# Design review of a nanobody against a Mesotoga cytoplasmic protein

The starting design is a 126-residue nanobody (VHH) that sits on a mostly helical surface of a cytoplasmic protein from an unclassified Mesotoga. All complexes described here are computational models, and every binding outcome is a prediction drawn from them rather than a measurement.

Starting nanobody: EVQLVESGGGLVQPGGSLRLSCAASGFNLGDYNLYWVRQAPGKGLEWVATIMDITGHAYYVDSVKGRFTISRDNAKKSLYLQMNSLRAEDTAVYYCARAEYSVENVYYFDGPPLYRGQGTLVTVSS

Target, possibly one domain of the full protein: MERVTVTIEASMEGAVDSFLIRRHGDVESLKEAIVADDFERMGKIAEFMKNEGSCCGFDLISSLGAKLSFAASEKNRLAAEICVDILNWYMTRIRTEIFGEG

The two are predicted to dock like this:
Amino acid sequence: MERVTVTIEASMEGAVDSFLIRRHGDVESLKEAIVADDFERMGKIAEFMKNEGSCCGFDLISSLGAKLSFAASEKNRLAAEICVDILNWYMTRIRTEIFGEG
Amino acid sequence: EVQLVESGGGLVQPGGSLRLSCAASGFNLGDYNLYWVRQAPGKGLEWVATIMDITGHAYYVDSVKGRFTISRDNAKKSLYLQMNSLRAEDTAVYYCARAEYSVENVYYFDGPPLYRGQGTLVTVSS
Repeated sequence: MERVTVTIEASMEGAVDSFLIRRHGDVESLKEAIVADDFERMGKIAEFMKNEGSCCGFDLISSLGAKLSFAASEKNRLAAEICVDILNWYMTRIRTEIFGEG
Repeated sequence: EVQLVESGGGLVQPGGSLRLSCAASGFNLGDYNLYWVRQAPGKGLEWVATIMDITGHAYYVDSVKGRFTISRDNAKKSLYLQMNSLRAEDTAVYYCARAEYSVENVYYFDGPPLYRGQGTLVTVSS
């Protein structure tokens, strides 16, 4: 399985663990929202990811959040499903690498 | 290694039907979005249809809706495109493709696919 390495500062390690746990929960909520065709819920989760996803070196989460937020506002199901599919892939392949400590 | 091999193309009259097949190997078919693109003579690649791995939902470019059906059979490691009511403008080389995800490039269906076969030619003669 391919891994996506994200380098994080040592000072951020504890915050990153908590952040990733919450983002895994968001991905599961997004899968539920897709099945339910619930664009309002998708949009709310996506807007949160857009604004909060740049924490700790995970800029792709914020980028996907922005794309998903736009897709949800347009009720563009295909674009929304693609965003969630990429996000699910990303979250399942993240591997963190610490720098800035000896 | 990832391998995709298209077949089933040929010459058909307008209004006719063809079924394209794509044999996949080197990956779990159910783990990726799969799609068809086509390239008409002298034109760029056009996305035709996608089947989503999470939901199994199928999506189509407007010009083929109601005429084309994408499907997959994970046990046979195969992707299909049933093409009905074919028109001259459907003439193209058809490629099956697998999504490729990366941190640097997440636009997998709007650009050239990294993983596709050599294509199968469909000619619809008027």

Numbering is sequential along each chain, not by an antibody scheme. In CDR2 of the binder, Thr55, His57 and Tyr59 hydrogen-bond to target Glu81, while Met52 lies against target Glu81 and Ile82. Target Asp85 accepts hydrogen bonds from binder Asn33 in CDR1 and Tyr101 in CDR3. Around these acids, the binder's framework Trp47 meets target Leu78, and its CDR3 reaches target Val4, Leu60, Ile86 and Trp89.

All mutations are in the binder. Each mutant is built on and compared with the parent, meaning the best design so far.

1. The mutant with p.Ile54Leu in CDR2 and p.Ser102Thr in CDR3 is predicted to bind better and becomes the parent. Where Ile54 rests on target Asp85, Leu54 reaches target Lys31, Ile34 and Val35, plausibly a better setting for a hydrocarbon side chain. Binder Asp53 also loses its close approach to the like-charged target Asp85. Position 102 only grazes the target before and after, but the two mutations cannot be credited separately.

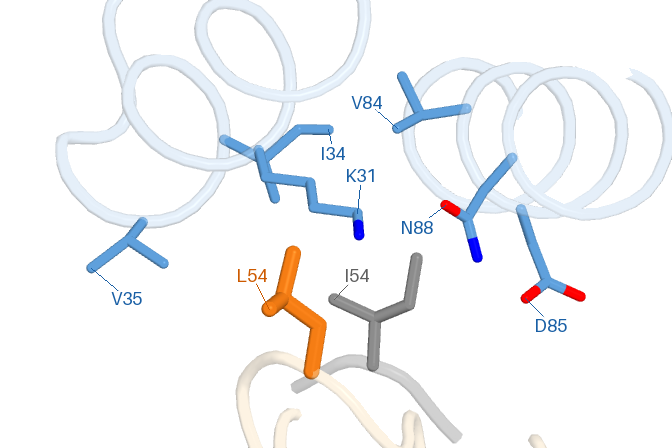
Close-up of p.Ile54Leu, with the old side chain gray, the new one orange, and target residues including Lys31, Ile34, Val35 and Asp85 blue. Here and below, any dashes link polar atoms that lie close in one sampled model; only those that persist from model to model count as bonds in the text.

2. Combining p.Val103Phe and p.Pro112Gln, both in CDR3, is predicted to be severely damaging, so the parent stays. In the parent, Val103 rests on target Val4 and Pro112 brushes target Ile82. The mutant cannot be placed reliably. A bulky ring might crowd the interface, or losing proline might loosen the loop, but both ideas are conjecture.

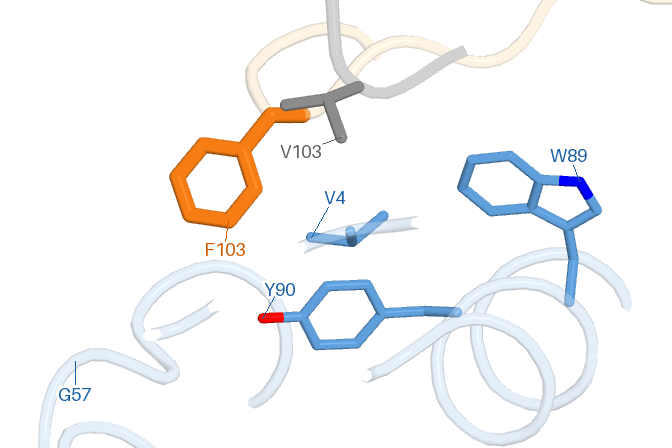
The p.Val103Phe site with target Val4, Gly57, Trp89 and Tyr90.

3. With p.Val106Met in CDR3, the mutant scores below the parent and is dropped. Val106 lies against target Leu60 and Ile86. Methionine keeps Leu60 but trades Ile86 for target Trp89 and Tyr90, and binder Phe109 loses Ile86 too. A compact, branched side chain seems to fit this hydrophobic patch better than a long, flexible one.

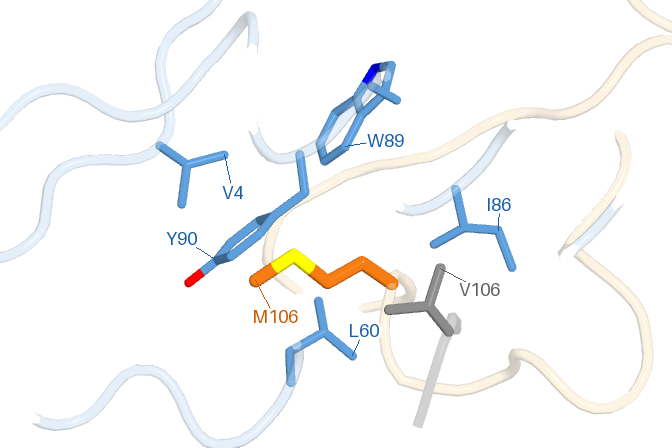
The p.Val106Met site among target Leu60, Ile86, Trp89 and Tyr90.

4. The CDR3 mutation p.Tyr101Phe is predicted to be deleterious and is not kept. The ring still contacts target Asp85, Ile86 and Trp89, but the hydrogen bond to Asp85 disappears. Because the hydroxyl is the only chemical difference, its bond to the carboxylate is the likely source of tyrosine's advantage.

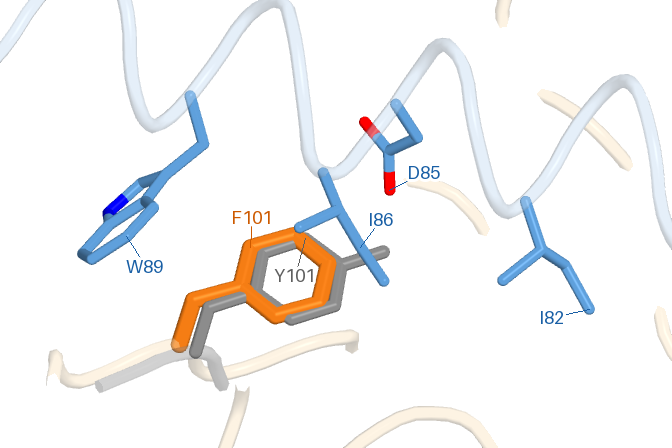
View of p.Tyr101Phe beside target Asp85, Ile86 and Trp89.

5. Carrying p.Tyr59Val in CDR2 and p.Thr102Ala in CDR3, this mutant is expected to be a much weaker binder, and the parent stands. Tyr59 lies along target Arg77 and Leu78 and hydrogen-bonds to Glu81, whereas Thr102 only skims target Glu2 and Trp89. Valine lacks tyrosine's reach and hydroxyl, making it the likelier cause, though the mutant yields no dependable complex to check.

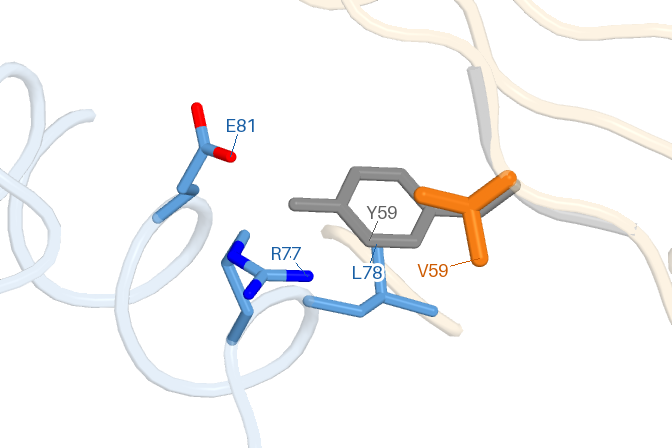
The p.Tyr59Val site, with the mutant overlaid on the parent's pose, near target Arg77, Leu78 and Glu81.

6. Together, p.Asn33Ser in CDR1 and p.Ala58Ile in CDR2 are predicted to be advantageous, and both are carried forward. Ser33 preserves the hydrogen bond to target Asp85 with a shorter side chain, and position 58 makes no lasting target contact in either form. Binder Met52 gains contact with Asp85, while Leu54 leaves target Lys31, Ile34 and Val35 for Val84. Binder Asp53 again approaches Asp85. CDR2 appears to settle differently, through either mutation or both.

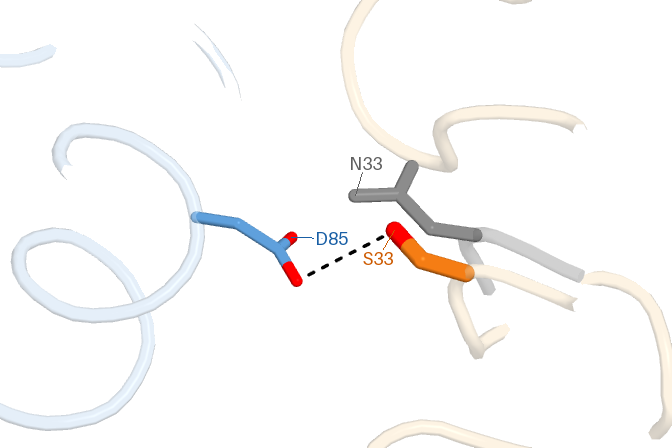
View of p.Asn33Ser beside target Asp85.

7. The pair p.Tyr59Ile in CDR2 and p.Tyr101Glu in CDR3 scores far below the parent and is discarded. It removes the tyrosines that bond to target Arg77, Glu81 and Asp85 and cover the neighboring nonpolar residues. No trustworthy binding arrangement emerges. Beyond the loss of both rings, Glu101 may bring an unfavorable negative charge toward target Asp85.

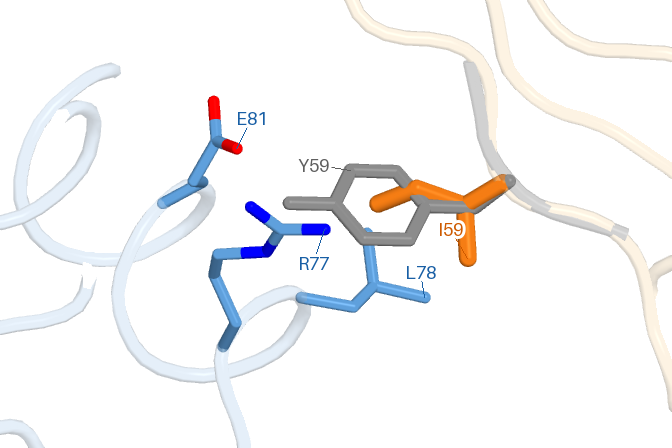
The p.Tyr59Ile site, with the mutant superposed on the parent's pose, beside target Arg77, Leu78 and Glu81.

8. With p.Thr55Lys and p.His57Glu in CDR2, the nanobody is predicted to bind far worse, and neither is kept. Both original residues hydrogen-bond to target Glu81, while neither replacement holds a target contact. The binder shifts: Met52 loses its packing, and binder Thr50 and Tyr35 now bond to target Glu81 and Asp85, respectively. Repulsion between binder Glu57 and target Glu81 is plausible, although the lysine may contribute.

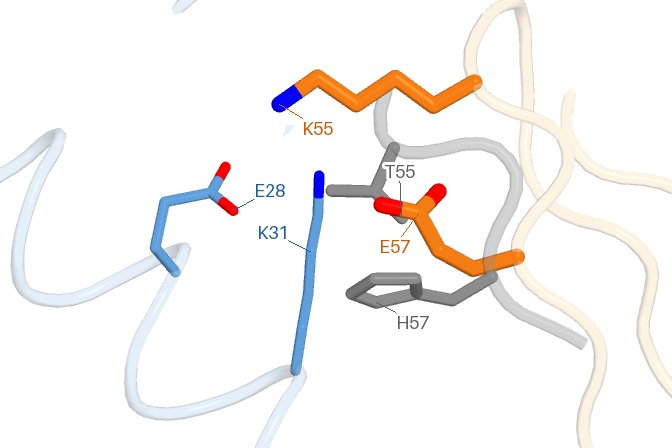
The p.His57Glu and p.Thr55Lys sites, with the parent overlaid on the mutant's pose, near target Glu28 and Lys31.

9. On its own, p.Val103Glu in CDR3 is predicted to be beneficial, giving a new parent. Glutamate rests on target Val4, as valine does. Elsewhere, binder Met52 gains target Leu78 and binder Phe109 loses target Lys67. No salt bridge appears, and the contacts do not clearly explain the gain.

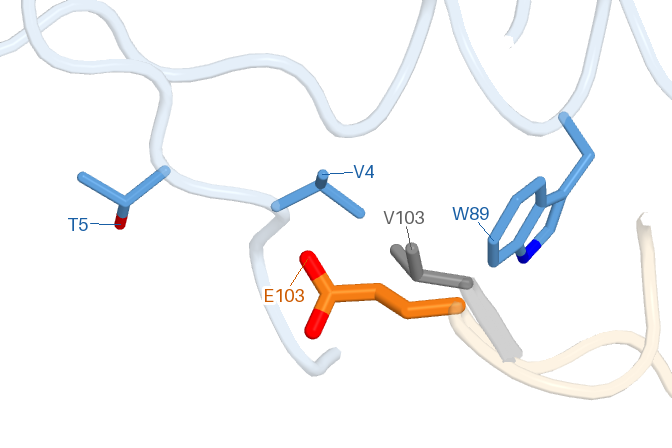
View of p.Val103Glu with target Val4, Thr5 and Trp89.

10. Applying p.Leu54Ile and p.Ile58Ala, which restore starting residues in CDR2, is predicted to be strongly deleterious, and the parent is retained. Leu54 in this parent contacts target Lys31, Val84 and Asn88, and isoleucine loses Asn88. Binder Met52 also releases target Leu78, and binder Tyr59 loses its bond to target Arg77. Although position 58 stays off the target, its isoleucine may support the loop's shape.

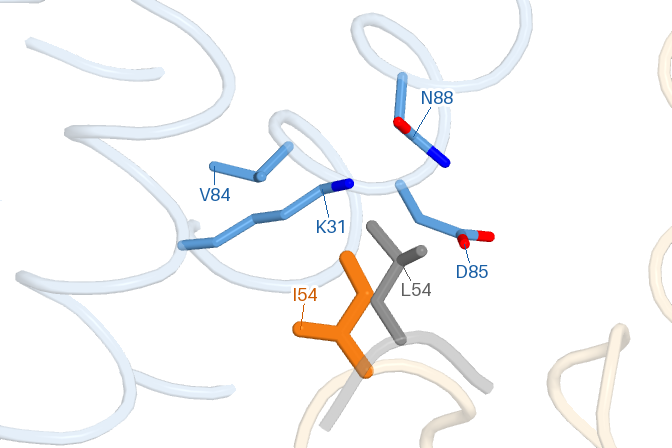
The p.Leu54Ile site with target Lys31, Val84, Asp85 and Asn88.

11. Pairing p.Leu54Ile with p.Glu103Val gives a mutant that scores below the parent and is set aside. Both positions keep their target partners, while binder Met52 loses target Leu78 and binder Phe109 regains target Lys67. This reverses the changes in mutant 9, so losing Glu103 could explain the decline without any cost from Ile54.

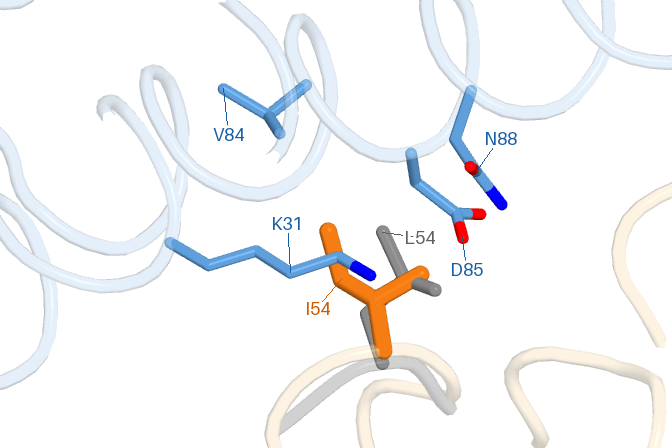
View of p.Leu54Ile among target Lys31, Val84, Asp85 and Asn88.

12. The p.Tyr107Trp mutant, altered in CDR3, is expected to be a weaker binder and is not adopted. Tyr107 lies on target Leu60 and hydrogen-bonds to its backbone. Tryptophan instead contacts target Lys67, Ile82, Cys83 and Ile86, and binder Met52 loses target Leu78. The larger ring's new packing apparently fails to repay the lost backbone bond.

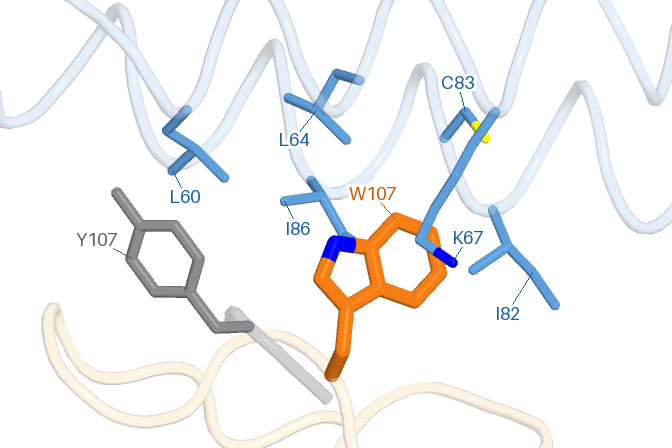
The p.Tyr107Trp site, with the parent overlaid on the mutant's pose, among target Leu60, Lys67, Ile82, Cys83 and Ile86.

13. Introducing p.Ser33Trp in CDR1 with p.His57Glu in CDR2 is predicted to be damaging, leaving the parent in place. Trp33 replaces serine's hydrogen bond with packing against target Lys31, Val84 and Asp85. Glu57 loses histidine's contacts with target Val35 and Glu81, and the binder shifts. Mutant 8 shares both Glu57 and a shift, which strengthens the case for charge repulsion without isolating it.

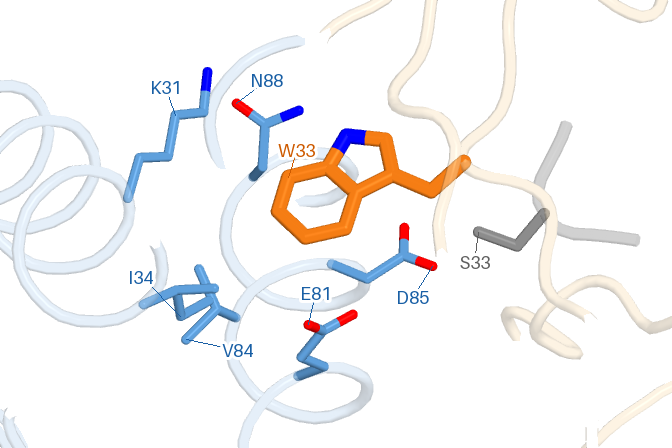
View of p.Ser33Trp with target Lys31, Glu81, Val84 and Asp85.

14. The CDR2 mutation p.His57Asn is predicted to be neutral, and the parent keeps histidine. Asparagine retains the hydrogen bond to target Glu81 but gives up packing on Val35 and Glu81, while binder Tyr59 loses its bond to target Arg77. Donating a hydrogen bond therefore seems more important here than having a ring.

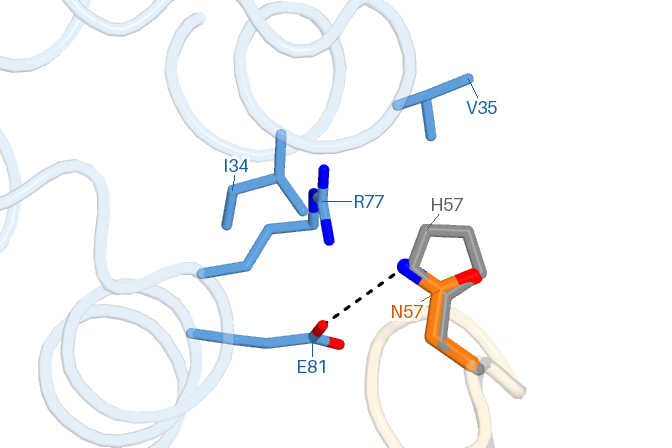
The p.His57Asn site near target Val35, Arg77 and Glu81.

15. The mutant bearing p.Thr55Tyr in CDR2 and p.Pro112Ile in CDR3 is predicted to bind much worse and is dropped. Tyr55 contacts target Val35, abandoning threonine's bond to target Glu81. Ile112 touches target Ile82, as proline does, but binder Met52, Leu54 and Val106 each lose some packing. The missing bond, an altered CDR3 backbone, or both could be responsible.

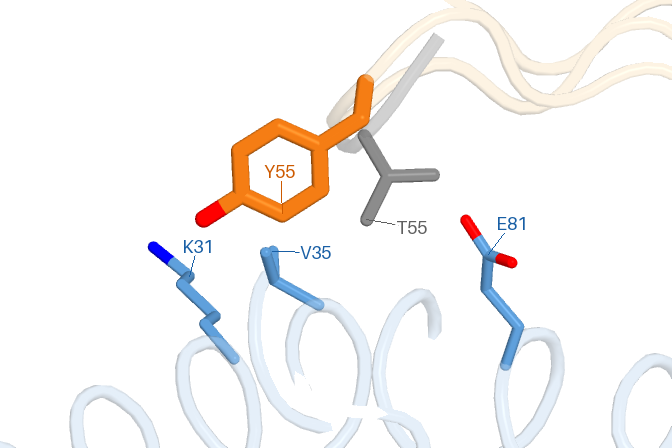
View of p.Thr55Tyr with target Lys31, Val35 and Glu81.

16. With p.Tyr59Gln in CDR2 and p.Tyr108Trp in CDR3, the design scores below the parent, which stays. Glutamine preserves packing on target Arg77 and Leu78 and the bond to Glu81, and adds a bond to the Leu78 backbone. It lacks tyrosine's bond to Arg77 and packing on Glu81. Position 108 makes no persistent target contact either way. Glutamine may be only a partial substitute, though an indirect effect of Trp108 remains possible.

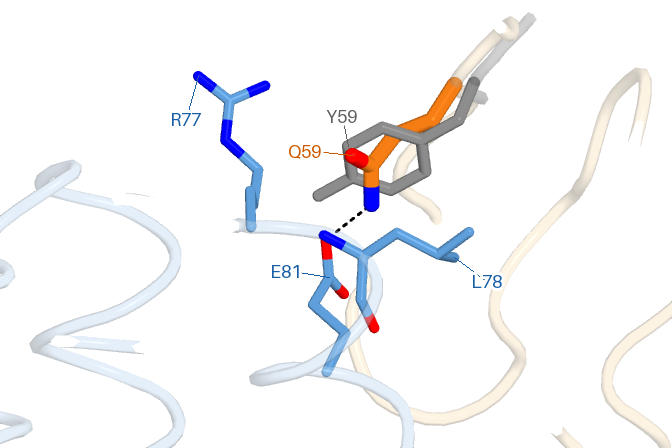
The p.Tyr59Gln site beside target Arg77, Leu78 and Glu81.

17. In CDR2, p.Asp53Ser is predicted to be tolerated, scoring about level with the parent, and is not carried forward. Serine removes a negative charge near target Asp85 and only grazes that residue, while binder Met52 loses target Leu78. Either the repulsion is mild or its relief is offset elsewhere.

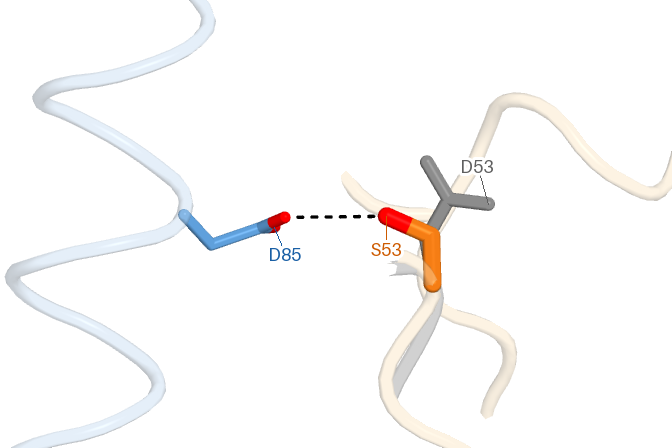
View of p.Asp53Ser next to target Asp85.

The best design overall is mutant 9, which carries p.Asn33Ser, p.Ile54Leu, p.Ala58Ile, p.Ser102Thr and p.Val103Glu. It is predicted to bind far better than the starting design, and its interface is modeled with confidence.

Final nanobody: EVQLVESGGGLVQPGGSLRLSCAASGFNLGDYSLYWVRQAPGKGLEWVATIMDLTGHIYYVDSVKGRFTISRDNAKKSLYLQMNSLRAEDTAVYYCARAEYTEENVYYFDGPPLYRGQGTLVTVSS

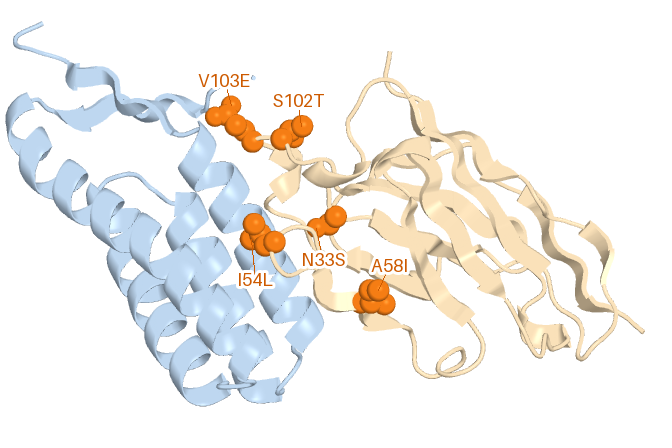
The whole final complex, with the target pale blue, the binder pale orange, and side chains that differ from the start as orange spheres.

Against this target, the predictions favor uncharged hydrogen-bond donors around target Glu81 and Asp85, bordered by well-fitted nonpolar groups. Binder Thr55, His57 and Tyr59 serve Glu81, with asparagine an acceptable alternative at 57. Binder Ser33 and Tyr101 serve Asp85, and the Tyr101 hydroxyl has the most direct support.

For the surrounding packing, the favored design places binder Trp47 and Met52 on target Leu78, and binder Pro112 on target Ile82. Near target Leu60, the predictions prefer compact Val106 and backbone-bonding Tyr107 in the binder. Glutamate is favored over valine at binder position 103, whereas Ser33, Leu54, Ile58 and Thr102 are supported only through paired mutations.

The predictions argue against methionine at binder position 106, tryptophan at 107 and phenylalanine at 101. With less certainty, since the mutations come in pairs, they also disfavor acids at 57 or 101, large side chains at 33 or 55, and replacing Tyr59 or Pro112. Above all, they favor preserving the hydrogen bonds to target Glu81, Asp85 and the Leu60 backbone over trading them for bulkier packing.